Editing a minibinder against the ribonuclease P protein

Our target was the ribonuclease P protein component from Gammaproteobacteria: MCQSSFSKRKRLITPSQYSRVFGEPVKFYQPGFMVLCRKNTENTPRLGLAISKKKLRLAVDRNRIKRLARESFRTQLHGNSVDIVLLARNPIINMDNTQILKQLNWLWRKINQQEW

Our starting point was this 86-residue minibinder: MEELRKKAERLLRLLERAFKIGDYWDDIFERLDDEHQRLVKEGASKEETDKVMKKLQEVDDIVSYFEDLIVTFAKKKAKVKKKLEQ

Here is the predicted structure of the unmutated complex.
């Protein structure tokens, strides 16, 4: 019953599956992001965020990026059997919300187009 | 060969611990984020929204620390696993 309190983030992969994604990922890139993807068996997409302090030193920027990533992920990915780790890349520091969302939505579209 | 197996086991345990702690703080982050969005929509004062934003920033620093550890441990474990396959 109380598992719903983690529902927005419960789709995080297990530690072992997280390690699986790094072992044999399908990768997609944008100037500010990279996604590492690996097929799962759960009939649902799961998202892990890795927005490093090394790439974005200010927490307000990390919070902004995480909000945009979670929201766009929820609206754009349904039914895909894929585990996804989203990482920030160095150019992201100077990007506004429009640039960020455009890149995230492109990544989600690529993931949707991939045969899993 | 035994050293690599022990290293993979330690890395998995470290990864599990980092996930558990990270998930705890991710949940706190998410609750604070929801609260902040609600306050903005309700037109709460700048003082009230800034107070929640400061908490969000503090919690995100903790979340980011464990996210970095998770990535580090996952990468190291993947490398060790490849060596074991040789």
């Amino acid at each position: 019953m109380c598992q719903s309190s983690f529902s927005k983030r419960k789709r995080l992969i297990t530690p072992s599956q997280y390690s699986r994604v790094f072992g044999e990922p399908v990768k997609f890139y944008q100037p500010g992001f990279m996604v590492l993807c690996r097929k799962n068996t759960e009939n649902t997409p799961r998202l892990g965020l890795a927005i490093s302090k090394k790439k974005l030193r200010l927490a307000v920027d990390r919070n902004r990026i995480k909000r945009l990533a979670r929201e766009s992920f929820r609206t754009q990915l349904h039914g895909n059997s894929v585990d996804i780790v989203l990482l920030a890349r160095n150019p992201i520091i100077n990007m506004d919300n429009t640039q960020i969302l455009k890149q995230l939505n492109w990544l989600w579209r690529k993931i949707n187009q991939q045969e899993w | 060969m035994e050293e690599l197996r022990k290293k993979a086991e330690r890395l998995l345990r470290l990864l599990e611990r980092a996930f558990k702690i990270g998930d705890y703080w991710d949940d706190i982050f998410e609750r604070l984020d929801d609260e902040h969005q609600r306050l903005v929509k309700e037109g709460a004062s700048k003082e009230e929204t800034d107070k929640v934003m400061k908490k969000l920033q503090e919690v995100d620093d903790i979340v980011s620390y464990f996210e970095d550890l998770i990535v580090t441990f996952a990468k190291k474990k993947a490398k060790v696993k490849k060596k074991l396959e040789q």

The site on the target had a largely uncharged patch, made of Ile13, Thr14, Pro15, Tyr18 and Phe22, and a basic region including Lys53, Arg62, Lys66, Arg67 and Arg70. The binder met it with two helices. Every structure and binding effect here was computed, and none was measured. Each mutant carried edits to the binder and was compared with the baseline, meaning the best design up to that point.

We began with D27N, and the expected effect on affinity was none. In the binder's first helix, Asp27 had only grazed the target's Arg9, and the neutral asparagine found no steady partner. Binder Glu30 also lost touch with target Lys8 and Arg70, at no apparent cost. The starting design remained the baseline.

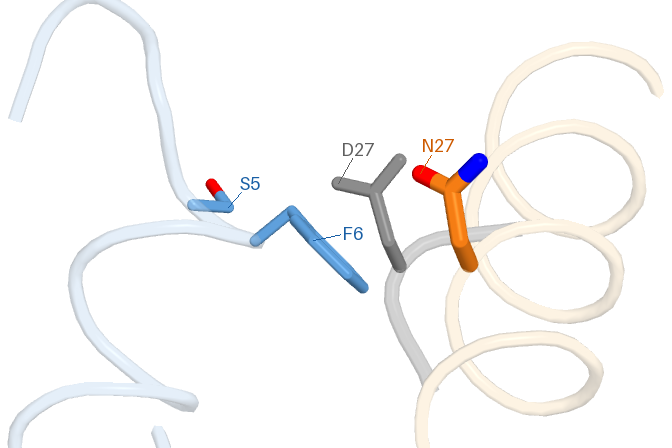
The D27N edit near target Ser5 and Phe6, with the old side chain gray, the new one orange and the target's residues blue, as in all the close-ups. Throughout, dashed lines are the polar contacts of just the one model drawn; only those that persist from model to model count as bonds in the text.

It would seem from the prediction that A74M left affinity lower. Ala74, in the second helix, had rested against the target's Tyr18 and Phe22. A long methionine may have been too much for that space, but the mutant could not be placed on the target with confidence, so this explanation was tentative. Alanine stayed.

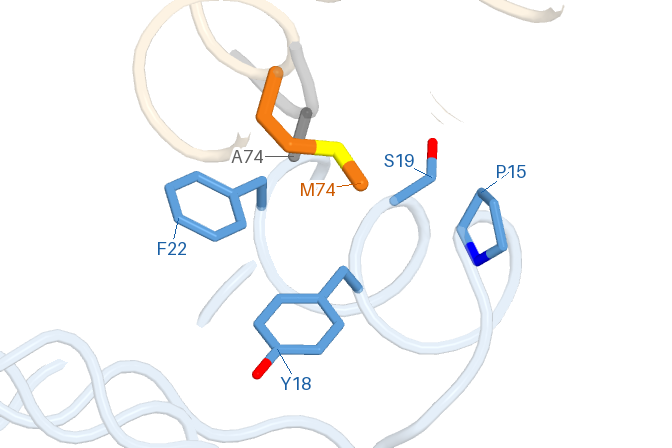
The A74M edit with target Pro15, Tyr18, Ser19 and Phe22.

Against the target, F29L+Q57L+K75R was predicted to perform better than the baseline. Binder Phe29 had packed against target Asn63, whereas leucine only brushed Lys66. In the second helix, Leu57 lay against target Ala59 as glutamine had, and Arg75 took over lysine's contact with target Phe22. The contacts offered no clear reason for the gain, and no single edit could claim it. All three went forward.

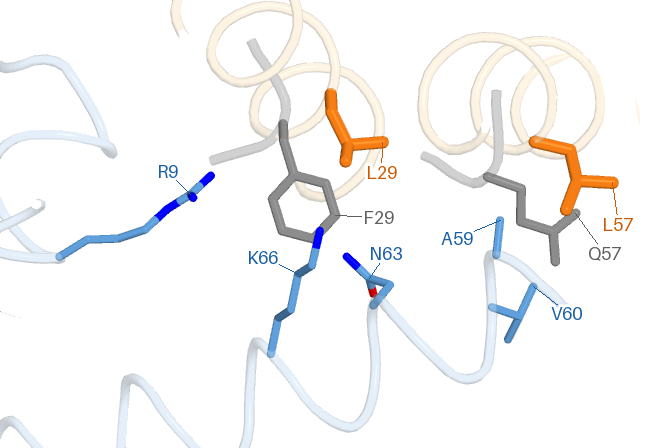
The Q57L and F29L edits with target Arg9, Ala59, Val60, Asn63 and Lys66.

For A74V, the call was that predicted binding went down. Alanine now touched target Phe22, and valine added Ser19. However, binder Lys77 lost its hydrogen bond to that serine, and binder Glu16 came away from target Pro15. The branched side chain may have nudged the helices out of position, and it was dropped.

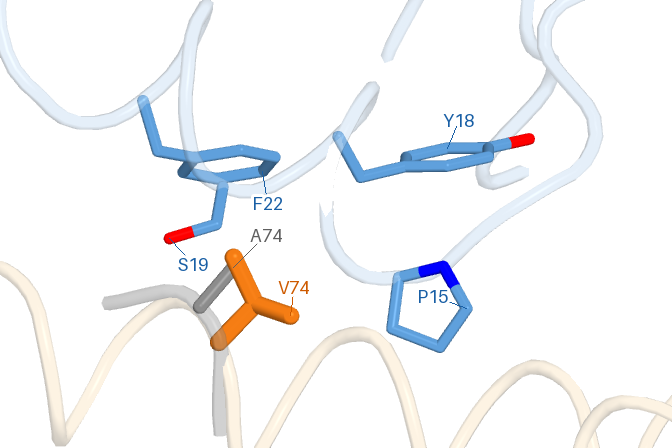
The A74V edit with target Pro15, Tyr18, Ser19 and Phe22.

The computed effect of D23Q on affinity was beneficial. Asp23, in the first helix, had formed a salt bridge with target Arg11, while glutamine made only faint contact with Ile13. Other contacts with target Asn63 and Arg67 vanished too, so the gain was hard to read from the structure. Perhaps a neutral amide was cheaper to shield from water here than a charge. Gln23 joined the baseline.

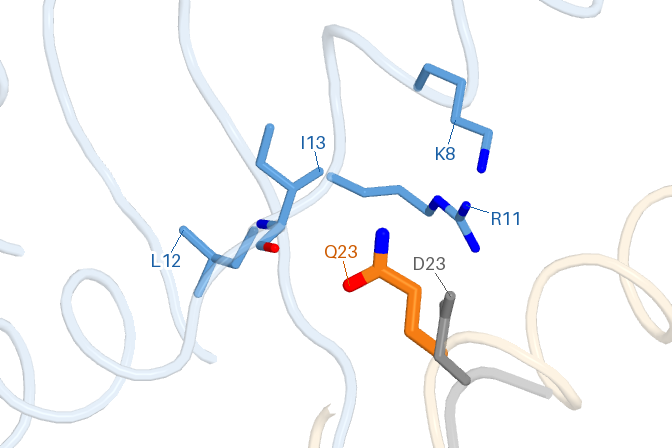
The D23Q edit with target Lys8, Arg11, Leu12 and Ile13.

In the model, A74T appeared to leave affinity lower. Threonine reached the target's Tyr18 as well as Phe22, but binder Glu16 again left target Pro15. Binder Asp26 and Asp60 also lost their salt bridges to target Arg70 and Arg62, respectively. A local contact seemed to have come at the expense of the wider fit, and the baseline kept alanine.

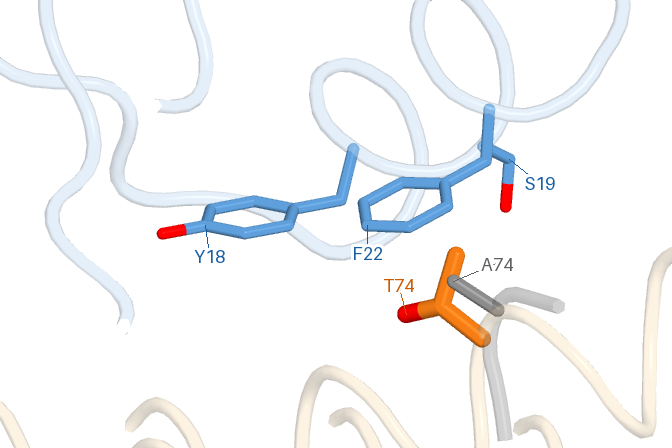
The A74T edit with target Tyr18, Ser19 and Phe22.

The Q23V mutant was predicted to perform far worse than the baseline. Valine lost even glutamine's light touch on target Ile13. Binder Gln37 gained packing against target Arg67, but the Asp26 salt bridge and Lys77 hydrogen bond to the target disappeared. Removing the charge at position 23 was evidently not enough. Valine cannot hydrogen bond through its side chain and sits poorly in helices, and either could have mattered. Glutamine stayed.

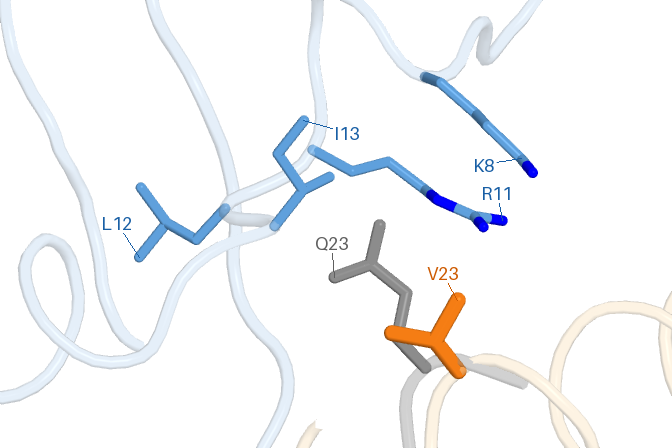
The Q23V edit with target Lys8, Arg11, Leu12 and Ile13.

Here was the call for L57A: predicted binding was flat. Leucine had covered the target's Ala59 and Val60, and alanine scarcely reached Ala59. Other contacts shifted both ways, with binder Asp61 gaining a salt bridge to target Lys53 and binder Glu30 losing one to Arg11. Bulk at position 57 seemed dispensable, though the baseline retained leucine.

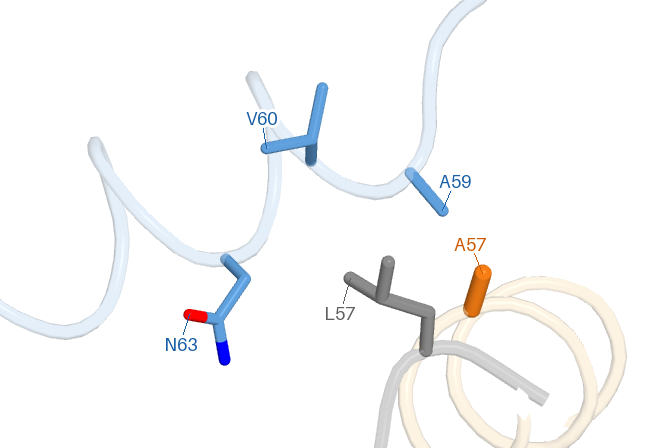
The L57A edit with target Ala59, Val60 and Asn63.

The expected effect of E16R+D60Y was severely detrimental. In the first helix, Arg16 lay against target Pro15 just as glutamate had. In the second, Asp60 had formed salt bridges with target Arg62 and Lys66. Tyrosine gave these up for packing against Arg62, Asn63 and Lys66 and a hydrogen bond to the Arg62 backbone. Both edits made the binder more positive, plausibly a poor match for this basic surface, but their shares of the damage could not be separated. Neither was kept.

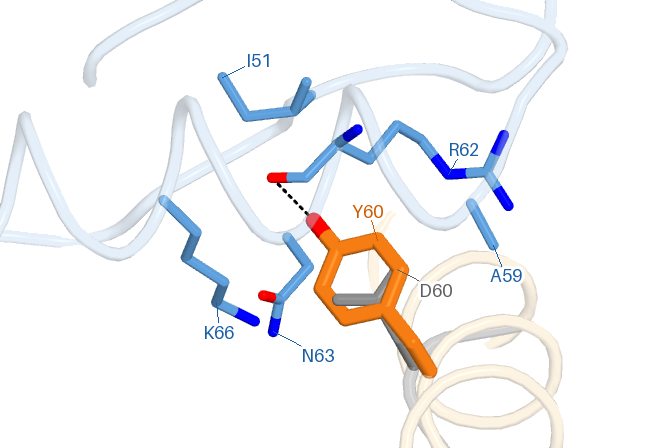
The D60Y edit with target Ile51, Ala59, Arg62, Asn63 and Lys66.

It would seem that L56K left modelled affinity lower. Leu56, in the second helix, had packed against target Asn63, and lysine hydrogen bonded to it instead. Some polar contacts appeared elsewhere, but binder Asp26 and Asp27 both let go of target Arg11, and binder His36 lost its hydrogen bond to Arg67. A positive charge near the target's Arg67 may have been unwelcome, and leucine remained.

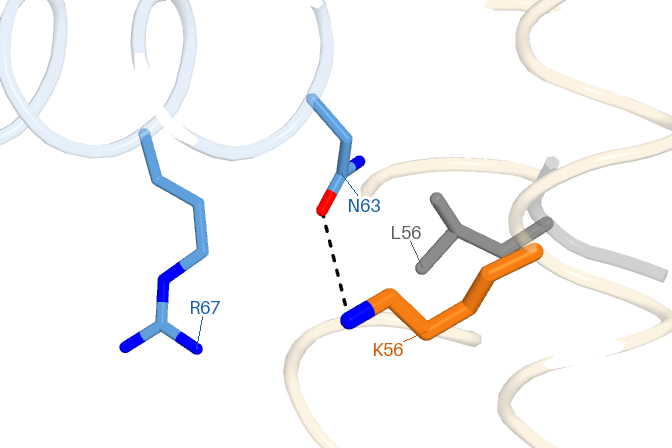
The L56K edit with target Asn63 and Arg67.

Against the target, Q23N+A74T was computed to do better than the baseline. Where glutamine had grazed target Ile13, the shorter Asn23 packed against it and hydrogen bonded to its backbone. Thr74 again touched target Tyr18 and Phe22. Since A74T alone had hurt this same baseline, the gain probably came from asparagine, or from the way the two edits worked together. Both were carried forward.

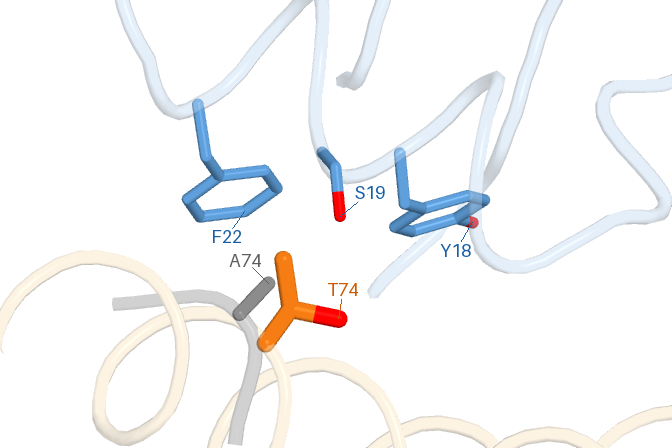
The A74T edit with target Tyr18, Ser19 and Phe22.

For L56M+D68I, the prediction was that binding stayed flat. Methionine only skimmed target Asn63 and Arg67, loosening leucine's contact. Further along the second helix, Asp68 had hydrogen bonded to target Ser52, whereas isoleucine packed against Ala50 and Ser52. Binder Asp60 also lost its salt bridge to target Arg62. Either both edits were tolerated or their effects cancelled, and the baseline did not change.

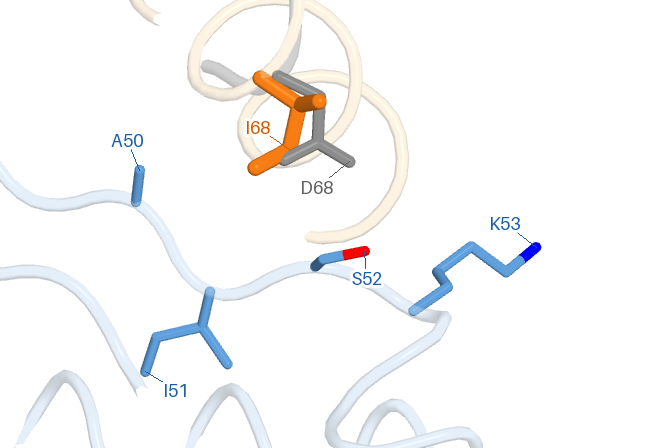
The D68I edit with target Ala50, Ile51, Ser52 and Lys53.

The modelled effect of E30M on affinity was beneficial. Glu30, in the first helix, had been paired with target Arg11. Methionine instead packed against the target's Phe6 and Arg70, and binder Asp33 replaced Asp26 as the salt bridge partner of Arg70. A flexible, nonpolar side chain can fit against both an aromatic ring and an arginine's carbon chain, which may have outweighed the lost charge pair. Met30 entered the baseline.

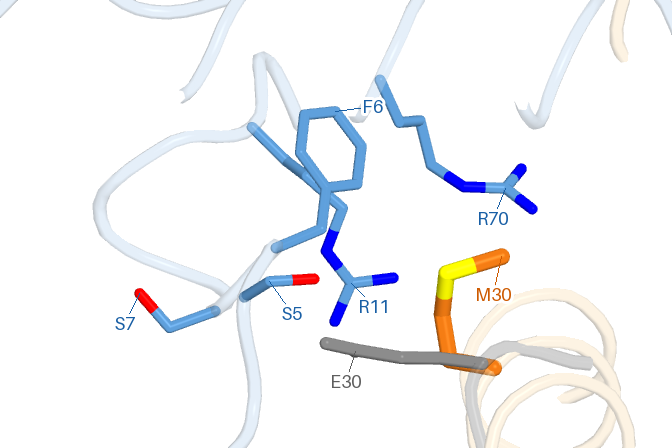
The E30M edit with target Ser5, Phe6, Ser7, Arg11 and Arg70.

By the prediction, E67W left affinity far lower. Glu67, in the second helix, had packed against target Ala50 while forming a salt bridge with Lys66. Tryptophan did neither and made only glancing contact with target Leu49. The large ring apparently found no pocket to repay the loss of the acid, so glutamate stayed.

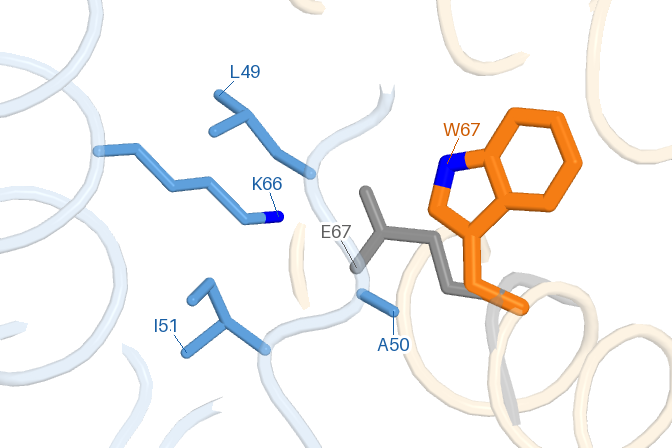
The E67W edit with target Leu49, Ala50, Ile51 and Lys66.

The D68N mutant was predicted to perform on par with the baseline. Aspartate had hydrogen bonded to target Ser52 and the backbone of Lys53, while asparagine kept only the packing against Ser52. Together with the earlier isoleucine mutant, this suggested that those hydrogen bonds added little overall. The baseline kept Asp68.

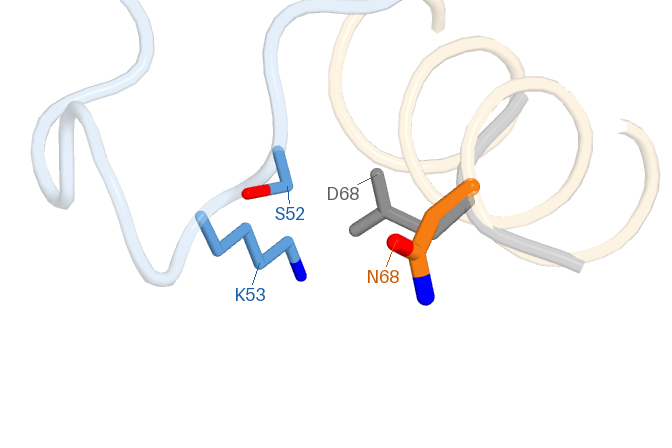
The D68N edit with target Ser52 and Lys53.

The call for L57F was that computed binding was flat. Phenylalanine covered target Ala59 and Val60 as leucine had, but missed Asn63. With alanine also tolerated, this position seemed indifferent to size, and leucine was retained.

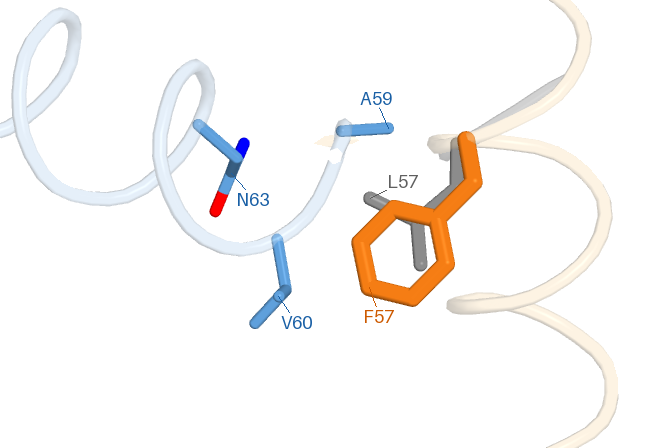
The L57F edit with target Ala59, Val60 and Asn63.

From L12M, no effect on affinity was expected. Leu12, in the first helix, had just reached target Pro15, and methionine packed against it more fully. Binder Leu15 and Phe19 already covered that proline, which may be why more contact added nothing. The edit was not adopted.

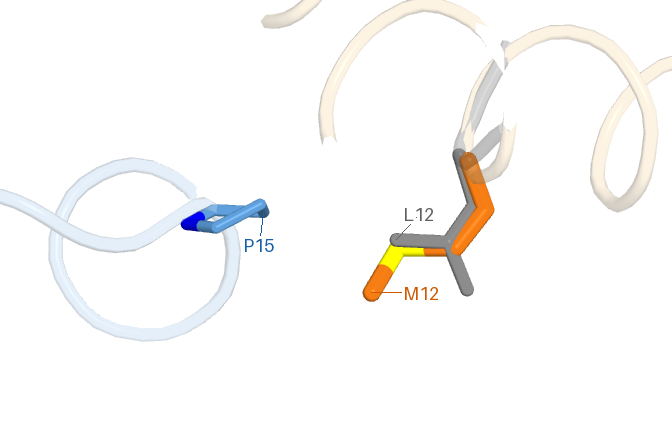
The L12M edit with target Pro15.

The best design overall was therefore the baseline established by E30M, which differed from the start by D23N+F29L+E30M+Q57L+A74T+K75R. It was predicted to bind far better than the starting design, and its interface was modelled with confidence.

Here is its sequence: MEELRKKAERLLRLLERAFKIGNYWDDILMRLDDEHQRLVKEGASKEETDKVMKKLLEVDDIVSYFEDLIVTFTRKKAKVKKKLEQ

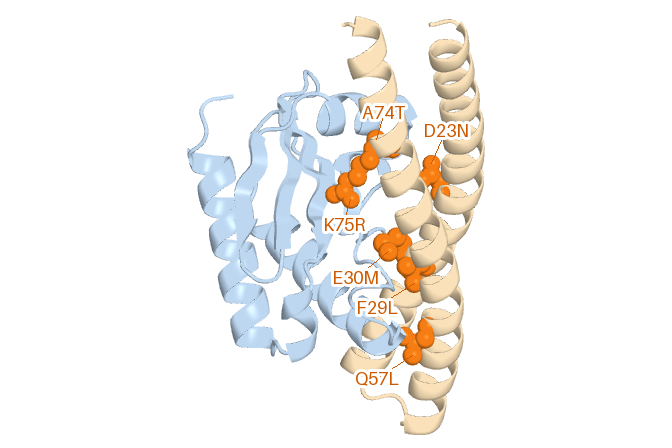
The whole final complex, with the target pale blue, the binder pale orange and the side chains that differ from the start as orange spheres.

So what did this target want? The predictions favored nonpolar cover for its uncharged patch, with binder Leu15 and Phe19 around target Pro15, and binder Ile70 and Val71 on target Tyr18 and Phe22, although those four binder positions were never varied. They favored a neutral amide at binder position 23, best of all an asparagine reaching the target's Ile13 backbone, and methionine at 30 against target Phe6 and Arg70. Position 74 was best kept small, and threonine appeared in an improved design only alongside Asn23.

Across the basic region, the predictions favored keeping the binder's acids, especially Glu67 facing target Lys66 and probably Asp60 facing Arg62 and Lys66. Binder Asp26, Asp27, Asp33 and Asp61 supplied further salt bridges, though not every acid was needed, and positions 12, 27, 57 and 68 tolerated the changes tried. The predictions argued against valine at 23, methionine or valine at 74, lysine at 56, and bulky aromatics in place of the acids that faced target Lys66.